# A minibinder interface on S-adenosyl-L-methionine hydrolase

The surface covered by the binder comprised one face of a helix, the neighbouring strands and the loops around them. The helix displayed histidines and basic side chains, while the strands and an adjoining loop offered a largely hydrophobic patch. This surface belonged to the target, an S-adenosyl-L-methionine hydrolase from unclassified Melnykvirinae, and the binder was a 67-residue helical miniprotein.

Target sequence: MLNRIYVVISAELSTLNAADNDGRSDDLLRRLNGRFDSSCVDAVQGCYKGTLERSFVVQCKDHLDVGAVHRFAKEFSQESILLVDSRRTAFLLYTDSLKMERLGHLYTQYDQPTTDAWTYNADSGTYFYVV

Starting binder sequence: SKEEKFLDEAEKFLKEVMKTTKDKELKESAEDNYIQLAMKRLQNSENPEEELKFLKSSVAALKKKLQ

A model of the two together, with the target as the first chain:
Amino acid sequence: MLNRIYVVISAELSTLNAADNDGRSDDLLRRLNGRFDSSCVDAVQGCYKGTLERSFVVQCKDHLDVGAVHRFAKEFSQESILLVDSRRTAFLLYTDSLKMERLGHLYTQYDQPTTDAWTYNADSGTYFYVV
Amino acid sequence: SKEEKFLDEAEKFLKEVMKTTKDKELKESAEDNYIQLAMKRLQNSENPEEELKFLKSSVAALKKKLQ
């Protein structure tokens, strides 16, 4: 069993149109593939209260990998990134302050969750969410 | 405790480095160590004793670079 940390990051901004956000997401993916092996980066679909956004799950081996993703998040003006530890405890890492806030526990399922926020991975056919 | 005191002092030091340094590599090192410290405080590591040991070594190395 790998002792890995997963980080979820987006490049999208709610103030931008879909074409601009798609370009930002393509740029973020290019940056991630430059720093991480492609097997460590999964493209996923995030949703908050029905609003969809492209996101990426990055498999991080240590805090240095988390730091690299944090710096990408700052470059793309993201307020926070989601960090999930090996026990499936979920935290927000705020990009400016580096404050970590515990959110709860990460769950996965095959059916679409009823929570306000969830993420869908098409490759595994699973949703994940935090409560 | 001695561990909590170290973590408090390390946090203060790392925040000061991040706020004041103009060296990009030193700033990124301080950010990485701050992230490790935050993960340790929340006990979100499977090997917290080894992470604390690494953190202590990393903070000491940063202090040497700033002298």

All structures and binding effects described here were computed, and none was measured.

The starting binder met the target mainly through its second helix. Its acidic residues E28, E31 and D32 faced target R71, while Y34, I35, A38, M39 and L42 formed a mostly nonpolar stripe over the following turns. At each step, a script introduced one or more mutations into the best design so far. All mutations refer to the binder.

## The acidic cluster and the middle of the second helix

Step 1 introduced E28L+D32F+Q43R. Binder E28 and D32 had both formed salt bridges with target R71, and D32 had also rested against target L64, whereas the loop residue Q43 had no lasting partner. The variant scored far below the starting design and could not be placed reliably on the target. Removing two carboxylates beside an arginine was a plausible cause, although their contribution could not be separated from that of Q43R.

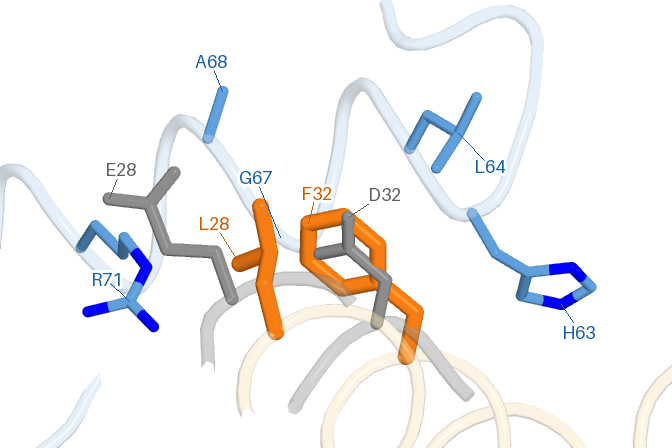
Binder mutations D32F and E28L, with old side chains in gray, new ones in orange, and target H63, L64 and R71 among the residues in blue. In every panel, a dashed line is a polar contact in that particular model; the discussion ignores those that don't recur across predictions.

In step 2, M39Y+L42Y placed tyrosines toward the far end of the helix, where M39 had touched target I5 and H63, and L42 had covered target F91 and M100. Predicted binding was essentially unchanged, and the starting design was retained. Y39 lay against target D85, F91 and M100 and hydrogen-bonded to the aspartate, while Y42 kept the leucine's partners and added a hydrogen bond to the target M100 backbone. The new interactions may simply have balanced those given up by the methionine.

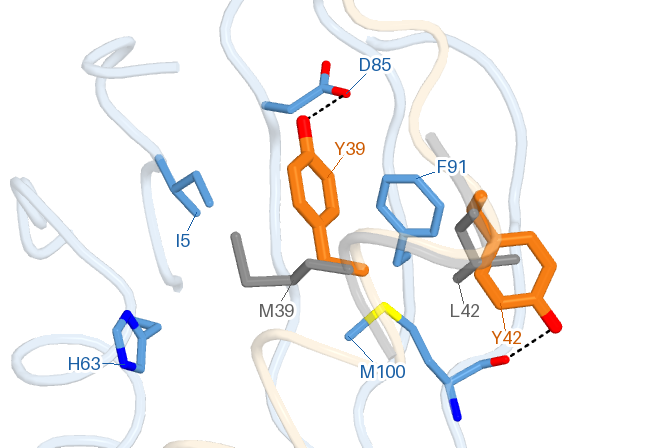
M39Y and L42Y with target I5, H63, D85, F91 and M100.

Step 3, I35S+Q36L+M39A, altered the middle of the helix. I35 had sat among target V66, H70 and L98, Q36 against target H63, and M39 between that histidine and target I5. Predicted affinity fell sharply, and no dependable binding mode emerged. Serine and alanine are much smaller than the residues they replaced, so the centre of the interface probably lost much of its buried nonpolar surface.

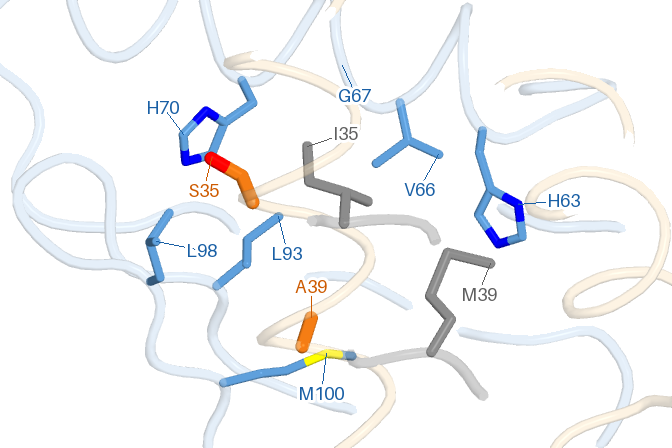
I35S and M39A with target H63, V66, H70, L98 and M100.

Step 4 combined D32F+I35S+Q36L, replacing the aspartate paired with target R71, the isoleucine beside target V66, H70 and L98, and the glutamine on target H63. This was a far poorer predicted binder than the start, again with an uncertain position on the target. Keeping M39 was evidently insufficient when a salt bridge and a central hydrophobic side chain were removed together.

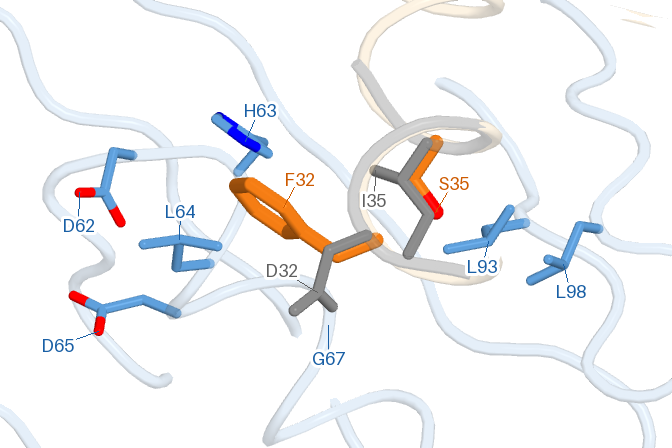
D32F and I35S, overlaid on the earlier design's pose, near target H63, L64, L93 and L98.

Step 5 made Q36L alone, at the position resting on target H63. Predicted binding improved, and the variant became the best design so far. L36 remained against the histidine, which was now also contacted by F54 from the binder's third helix. Leucine probably offered the imidazole ring a better nonpolar surface than glutamine had. The result also suggested that the losses in steps 3 and 4 arose from the accompanying mutations.

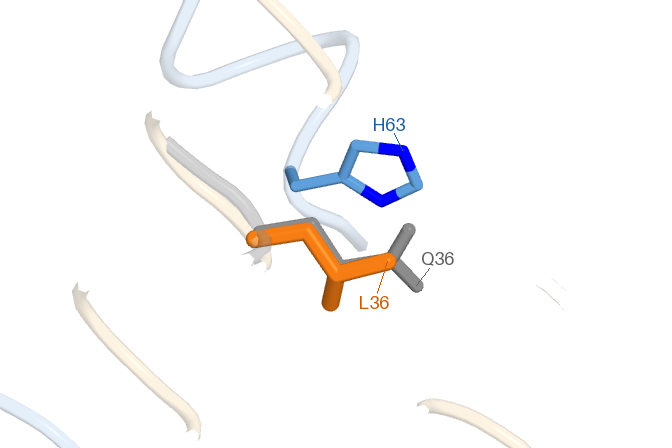
Q36L beside target H63.

## The second helix and the loop that follows it

In step 6, E31T+E46L replaced two widely separated glutamates. E31 had lain against target H70 and L98 and paired with target R71, while E46, in the loop, had touched target N3 and hydrogen-bonded to target S86. The variant scored below the Q36L design. T31 reached only target L98, and L46 settled against target N3, R4 and I5. Binder E28 also lost its salt bridge, and I35 exchanged target L98 for H70. Weaker charge pairing with target R71 was a likely cost, though the missing loop hydrogen bond may have contributed.

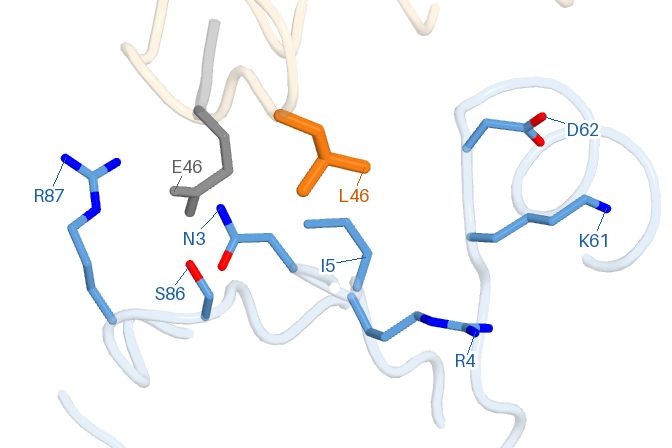
E46L with target N3, R4, I5 and S86.

Step 7 tested Y34F+A38Q, at positions that had contacted target L98 and M100, respectively. Predicted affinity stayed about level, and the pair was not kept. Both new residues retained the same partners, which suggested that the tyrosine hydroxyl contributed little and that position 38 had room for a longer side chain.

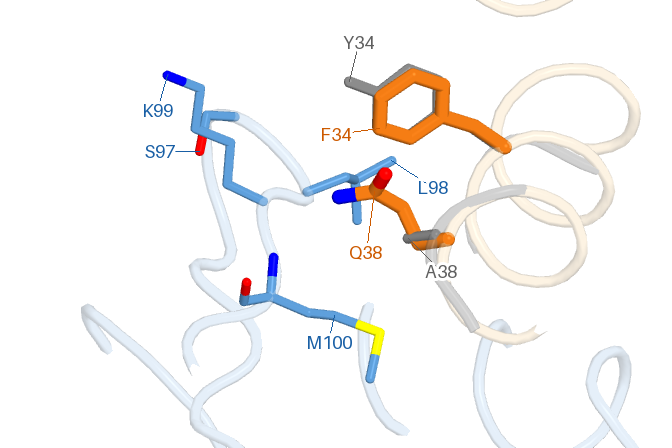
Y34F and A38Q alongside target S97, L98, K99 and M100.

The mutations of step 8 were E31A+I35M. E31 had linked target H70, R71 and L98, and I35 at this stage lay among target V66, L93 and L98. Together they were predicted to destabilize the complex severely, leaving no trustworthy arrangement to inspect. Alanine could not form a salt bridge, and flexible methionine may have fitted less well than branched isoleucine despite being hydrophobic.

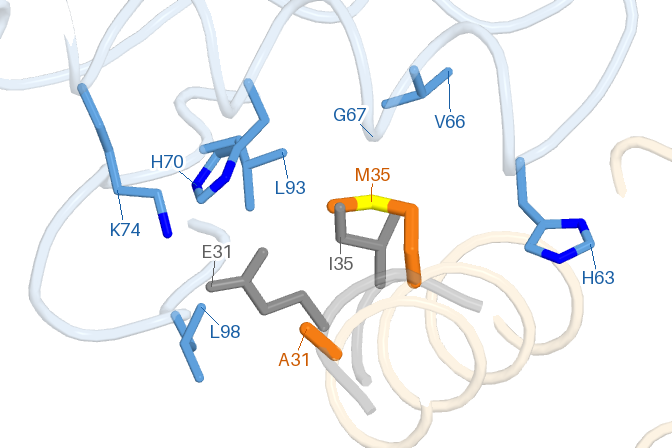
I35M and E31A with target V66, H70, K74, L93 and L98.

Step 9 introduced D32T+L42V+S45D. D32 had engaged target L64 and R71, L42 had lain over target F91 and M100, and S45 had only grazed target R87. Predicted binding was greatly reduced. T32 touched target H63 and L64 and held R71 through a hydrogen bond in place of the salt bridge, while V42 kept the leucine's partners and D45 made no persistent contact. Binder E31 also lost its salt bridge to target R71, and binder N44 and E46 lost packing against target D85 and N3. Poorer compensation of the arginine's charge, perhaps with a looser loop, could account for the decline.

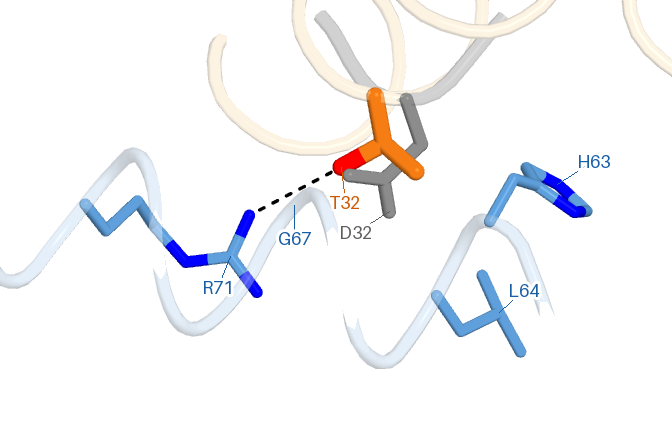
D32T with target H63, L64, G67 and R71.

In step 10, E28F+D32R+I35V changed two partners of target R71, along with the isoleucine that contacted target V66, L93 and L98. The variant scored far below the best design so far, and its placement was unresolved. An arginine at binder position 32 would be expected to repel target R71, compounding the removal of the acids and the shortening of residue 35.

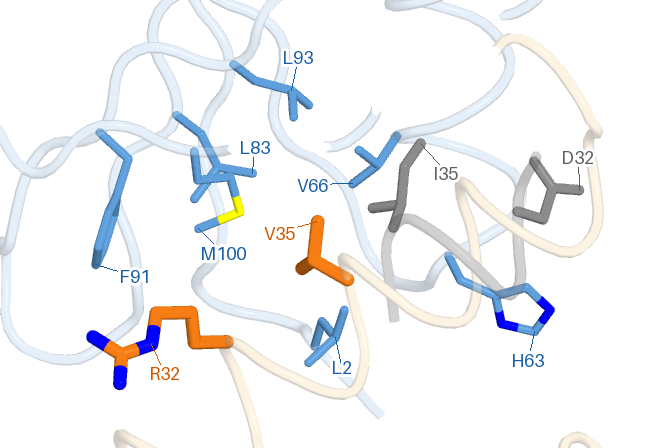
I35V and D32R with target H63, V66, L83, F91 and L93.

Step 11, L42N+Q43N, fell at the junction of helix and loop. L42 had covered target F91 and M100, and Q43 had by now acquired a backbone hydrogen bond to target R87. Predicted affinity rose, and both mutations were carried forward with Q36L. N42 stayed against target F91 and made its own backbone hydrogen bond to target R87, while N43 preserved the existing one. In addition, binder N44 gained a hydrogen bond to target D85 and I35 regained target H70, although E46 left target N3. Asparagine readily adopts the backbone shapes found at helix ends, so the pair may have seated the turn more favorably.

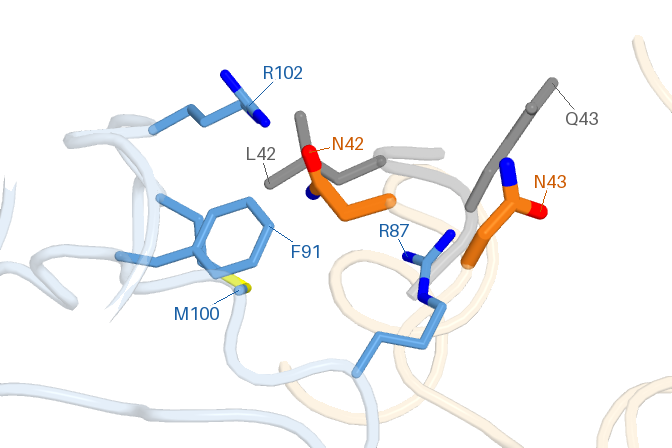
L42N and Q43N with target R87, F91, M100 and R102.

## The stripe facing the target's helix and strands

Step 12 made E31N+I35V. In the updated design, E31 had formed salt bridges with target R71 and K74 while touching H70 and L98, and I35 had been surrounded by target V66, H70, L93 and L98. The result was a much poorer predicted binder with no well-defined complex. Both replacements were shorter and one removed a charge, so lost reach and lost ion pairing were each possible explanations.

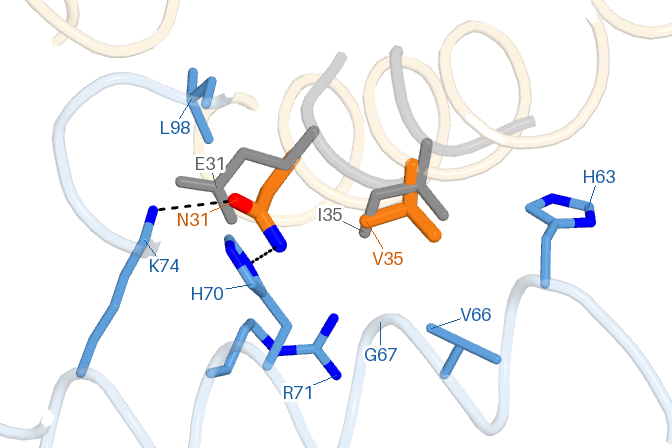
I35V and E31N with target V66, H70, R71, K74 and L98.

In step 13, L36Q+M39L+N43Q restored two original glutamines and exchanged the methionine for leucine. L36 and M39 had both touched target H63, and N43 had made a backbone hydrogen bond to target R87. Predicted binding was reduced. Q36 still met the histidine and L39 turned to target I5, L83 and M100, but positions 42 and 43 both lost their bonds to target R87, and I35 lost target H70 and L93. Reversing the gain of step 5 and releasing the turn could explain the result, leaving the effect of L39 itself unclear.

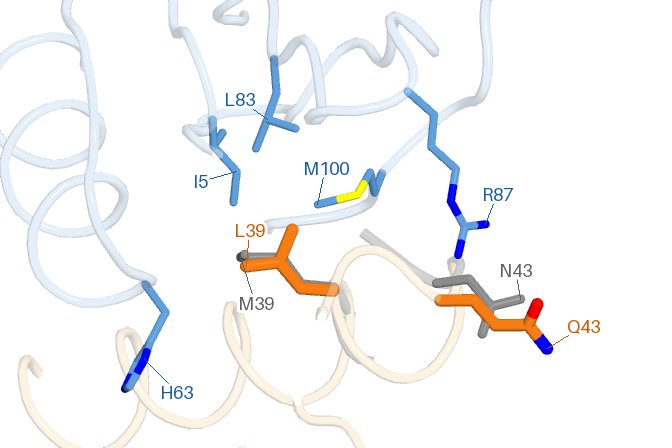
M39L and N43Q with target I5, H63, L83, R87 and M100.

Step 14 changed three consecutive residues through A38Q+M39F+K40I. A38 had rested on target M100 and M39 on target H63, while K40 had no regular contact. These mutations were predicted to stabilize the complex and were adopted. F39 spanned target I5, H63, V66, L83 and M100, and Q38 added a hydrogen bond to the target L98 backbone while staying on M100. I40 remained out of contact, and I35 lost target H70 and L93. Because A38Q had brought no net gain alongside Y34F in step 7, the phenyl ring bridging the target's helix and strands was the likeliest contributor, though it was never tested alone.

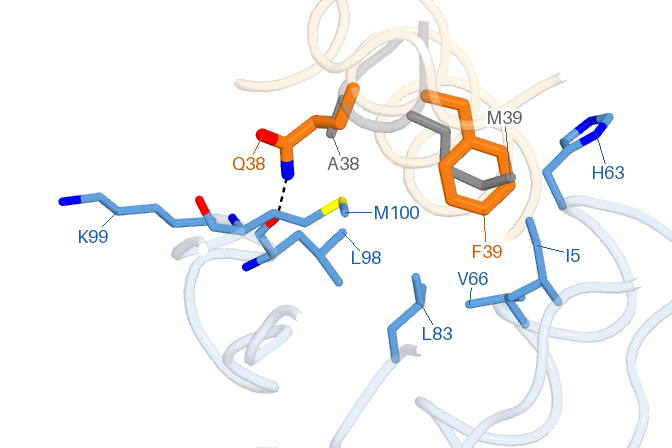
M39F and A38Q with target I5, H63, V66, L83, L98 and M100.

Step 15 paired D8N+Y34F. D8, in the first helix, had no stable target partner, and Y34 had leaned on target L98. The variant scored about the same as the best design so far and was set aside. N8 made no lasting contact and F34 stayed on the leucine, again suggesting that the hydroxyl was dispensable.

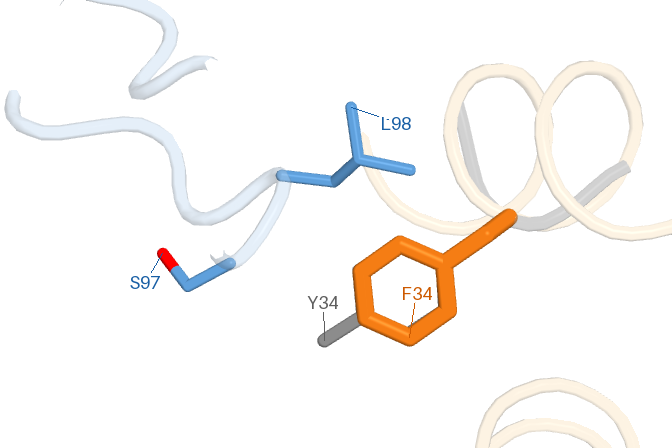
Y34F beside target S97 and L98.

## The two ends of the interface and its centre

Step 16 introduced E28L+D32Y+F39A. Both acids had paired with target R71, and F39 had occupied the site lined by target I5, H63, V66, L83 and M100. Predicted affinity fell steeply, and the binder had no reliable docked position. The variant presumably suffered from losing both charge complementarity and a large packing group, in proportions that remained unknown.

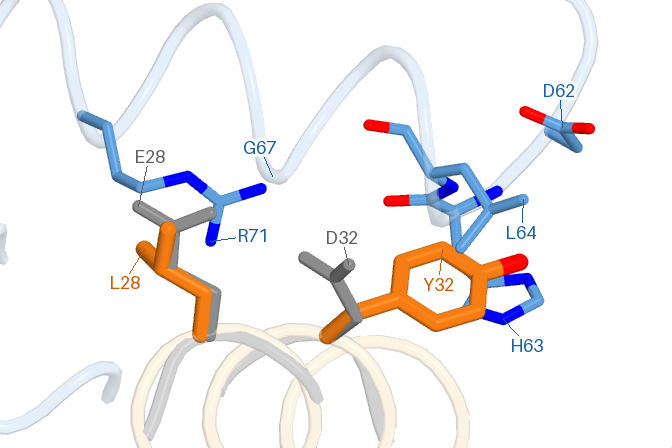
D32Y and E28L, superimposed on the earlier design's pose, near target H63, L64 and R71.

In step 17, the mutations were N33D+Y34F+N44I. N33 had lacked a consistent partner, Y34 had touched target L98, and N44 had lain against target D85 and F91, hydrogen-bonding to the aspartate. The variant scored above the best design so far and replaced it. I44 gave up the hydrogen bond but contacted target I5 and M100 as well as D85 and F91, while binder F39 lost its contact with target M100. D33 stayed off the target and F34 stayed on target L98. Broader coverage of the hydrophobic patch by I44 was the most plausible reason, although a longer-range electrostatic effect of D33 could not be excluded.

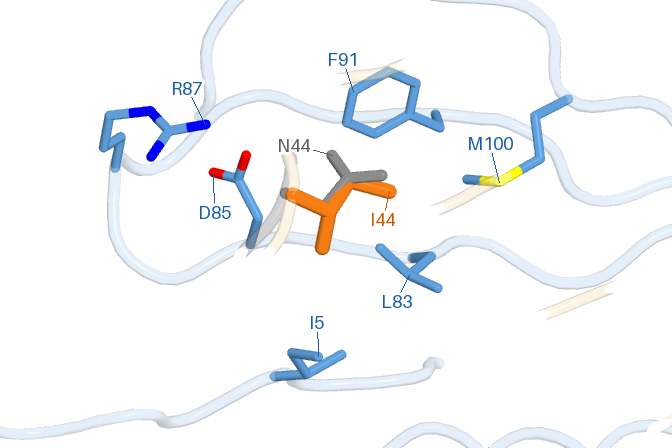
N44I with target I5, L83, D85, R87, F91 and M100.

Step 18 tested D32Y+I35G, where D32 had engaged target L64 and R71, and I35 had sat against target H63, V66 and L98. Predicted binding was strongly reduced, and the geometry of the complex was too uncertain to assign contacts. Tyrosine removed a negative charge, while glycine removed a central side chain altogether and may also have weakened the helix.

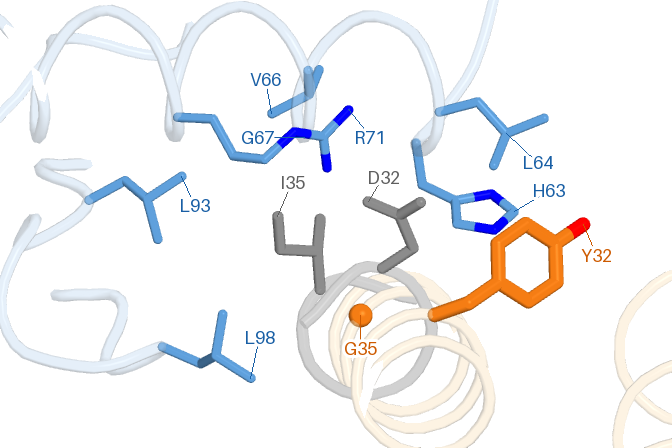
I35G and D32Y with target H63, L64, V66, R71 and L98.

## The interface as a whole

The best design overall came from step 17 and carried N33D+Y34F+Q36L+A38Q+M39F+K40I+L42N+Q43N+N44I. It scored far above the starting design, and its interface was predicted with confidence.

Final binder sequence: SKEEKFLDEAEKFLKEVMKTTKDKELKESAEDDFILLQFIRNNISENPEEELKFLKSSVAALKKKLQ

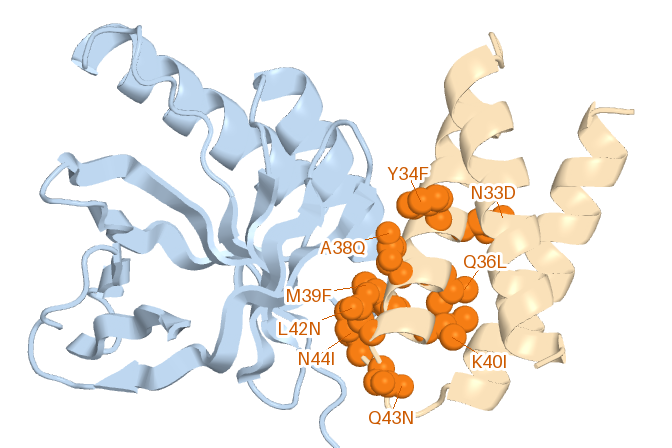
The final complex, with the target in pale blue, the binder in pale orange and side chains that differ from the start as orange spheres.

The predictions favored a binder with acids at one end of its contact helix and hydrophobic packing through the middle. Binder E28, E31 and D32 gathered around target R71, with E31 also reaching target K74. In the centre, the preferred residues were isoleucine at 35 against target V66 and L98, leucine at 36 on target H63, and phenylalanine at 39 extending to target I5 and L83. Either tyrosine or phenylalanine served at 34, and glutamine was accommodated at 38. At the far end, the predictions favored asparagines at 42 and 43, with a backbone hydrogen bond to target R87, followed by isoleucine at 44 over target F91 and M100. Among the gains, only that of Q36L was isolated.

The changes to avoid, according to the predictions, were neutral or positive replacements within the acidic cluster, alanine at 39, and substitution of I35, even by valine or methionine. Each appeared only in combination with other mutations, so its individual cost remained uncertain, but every variant that disturbed the acidic cluster or I35 was a poorer predicted binder.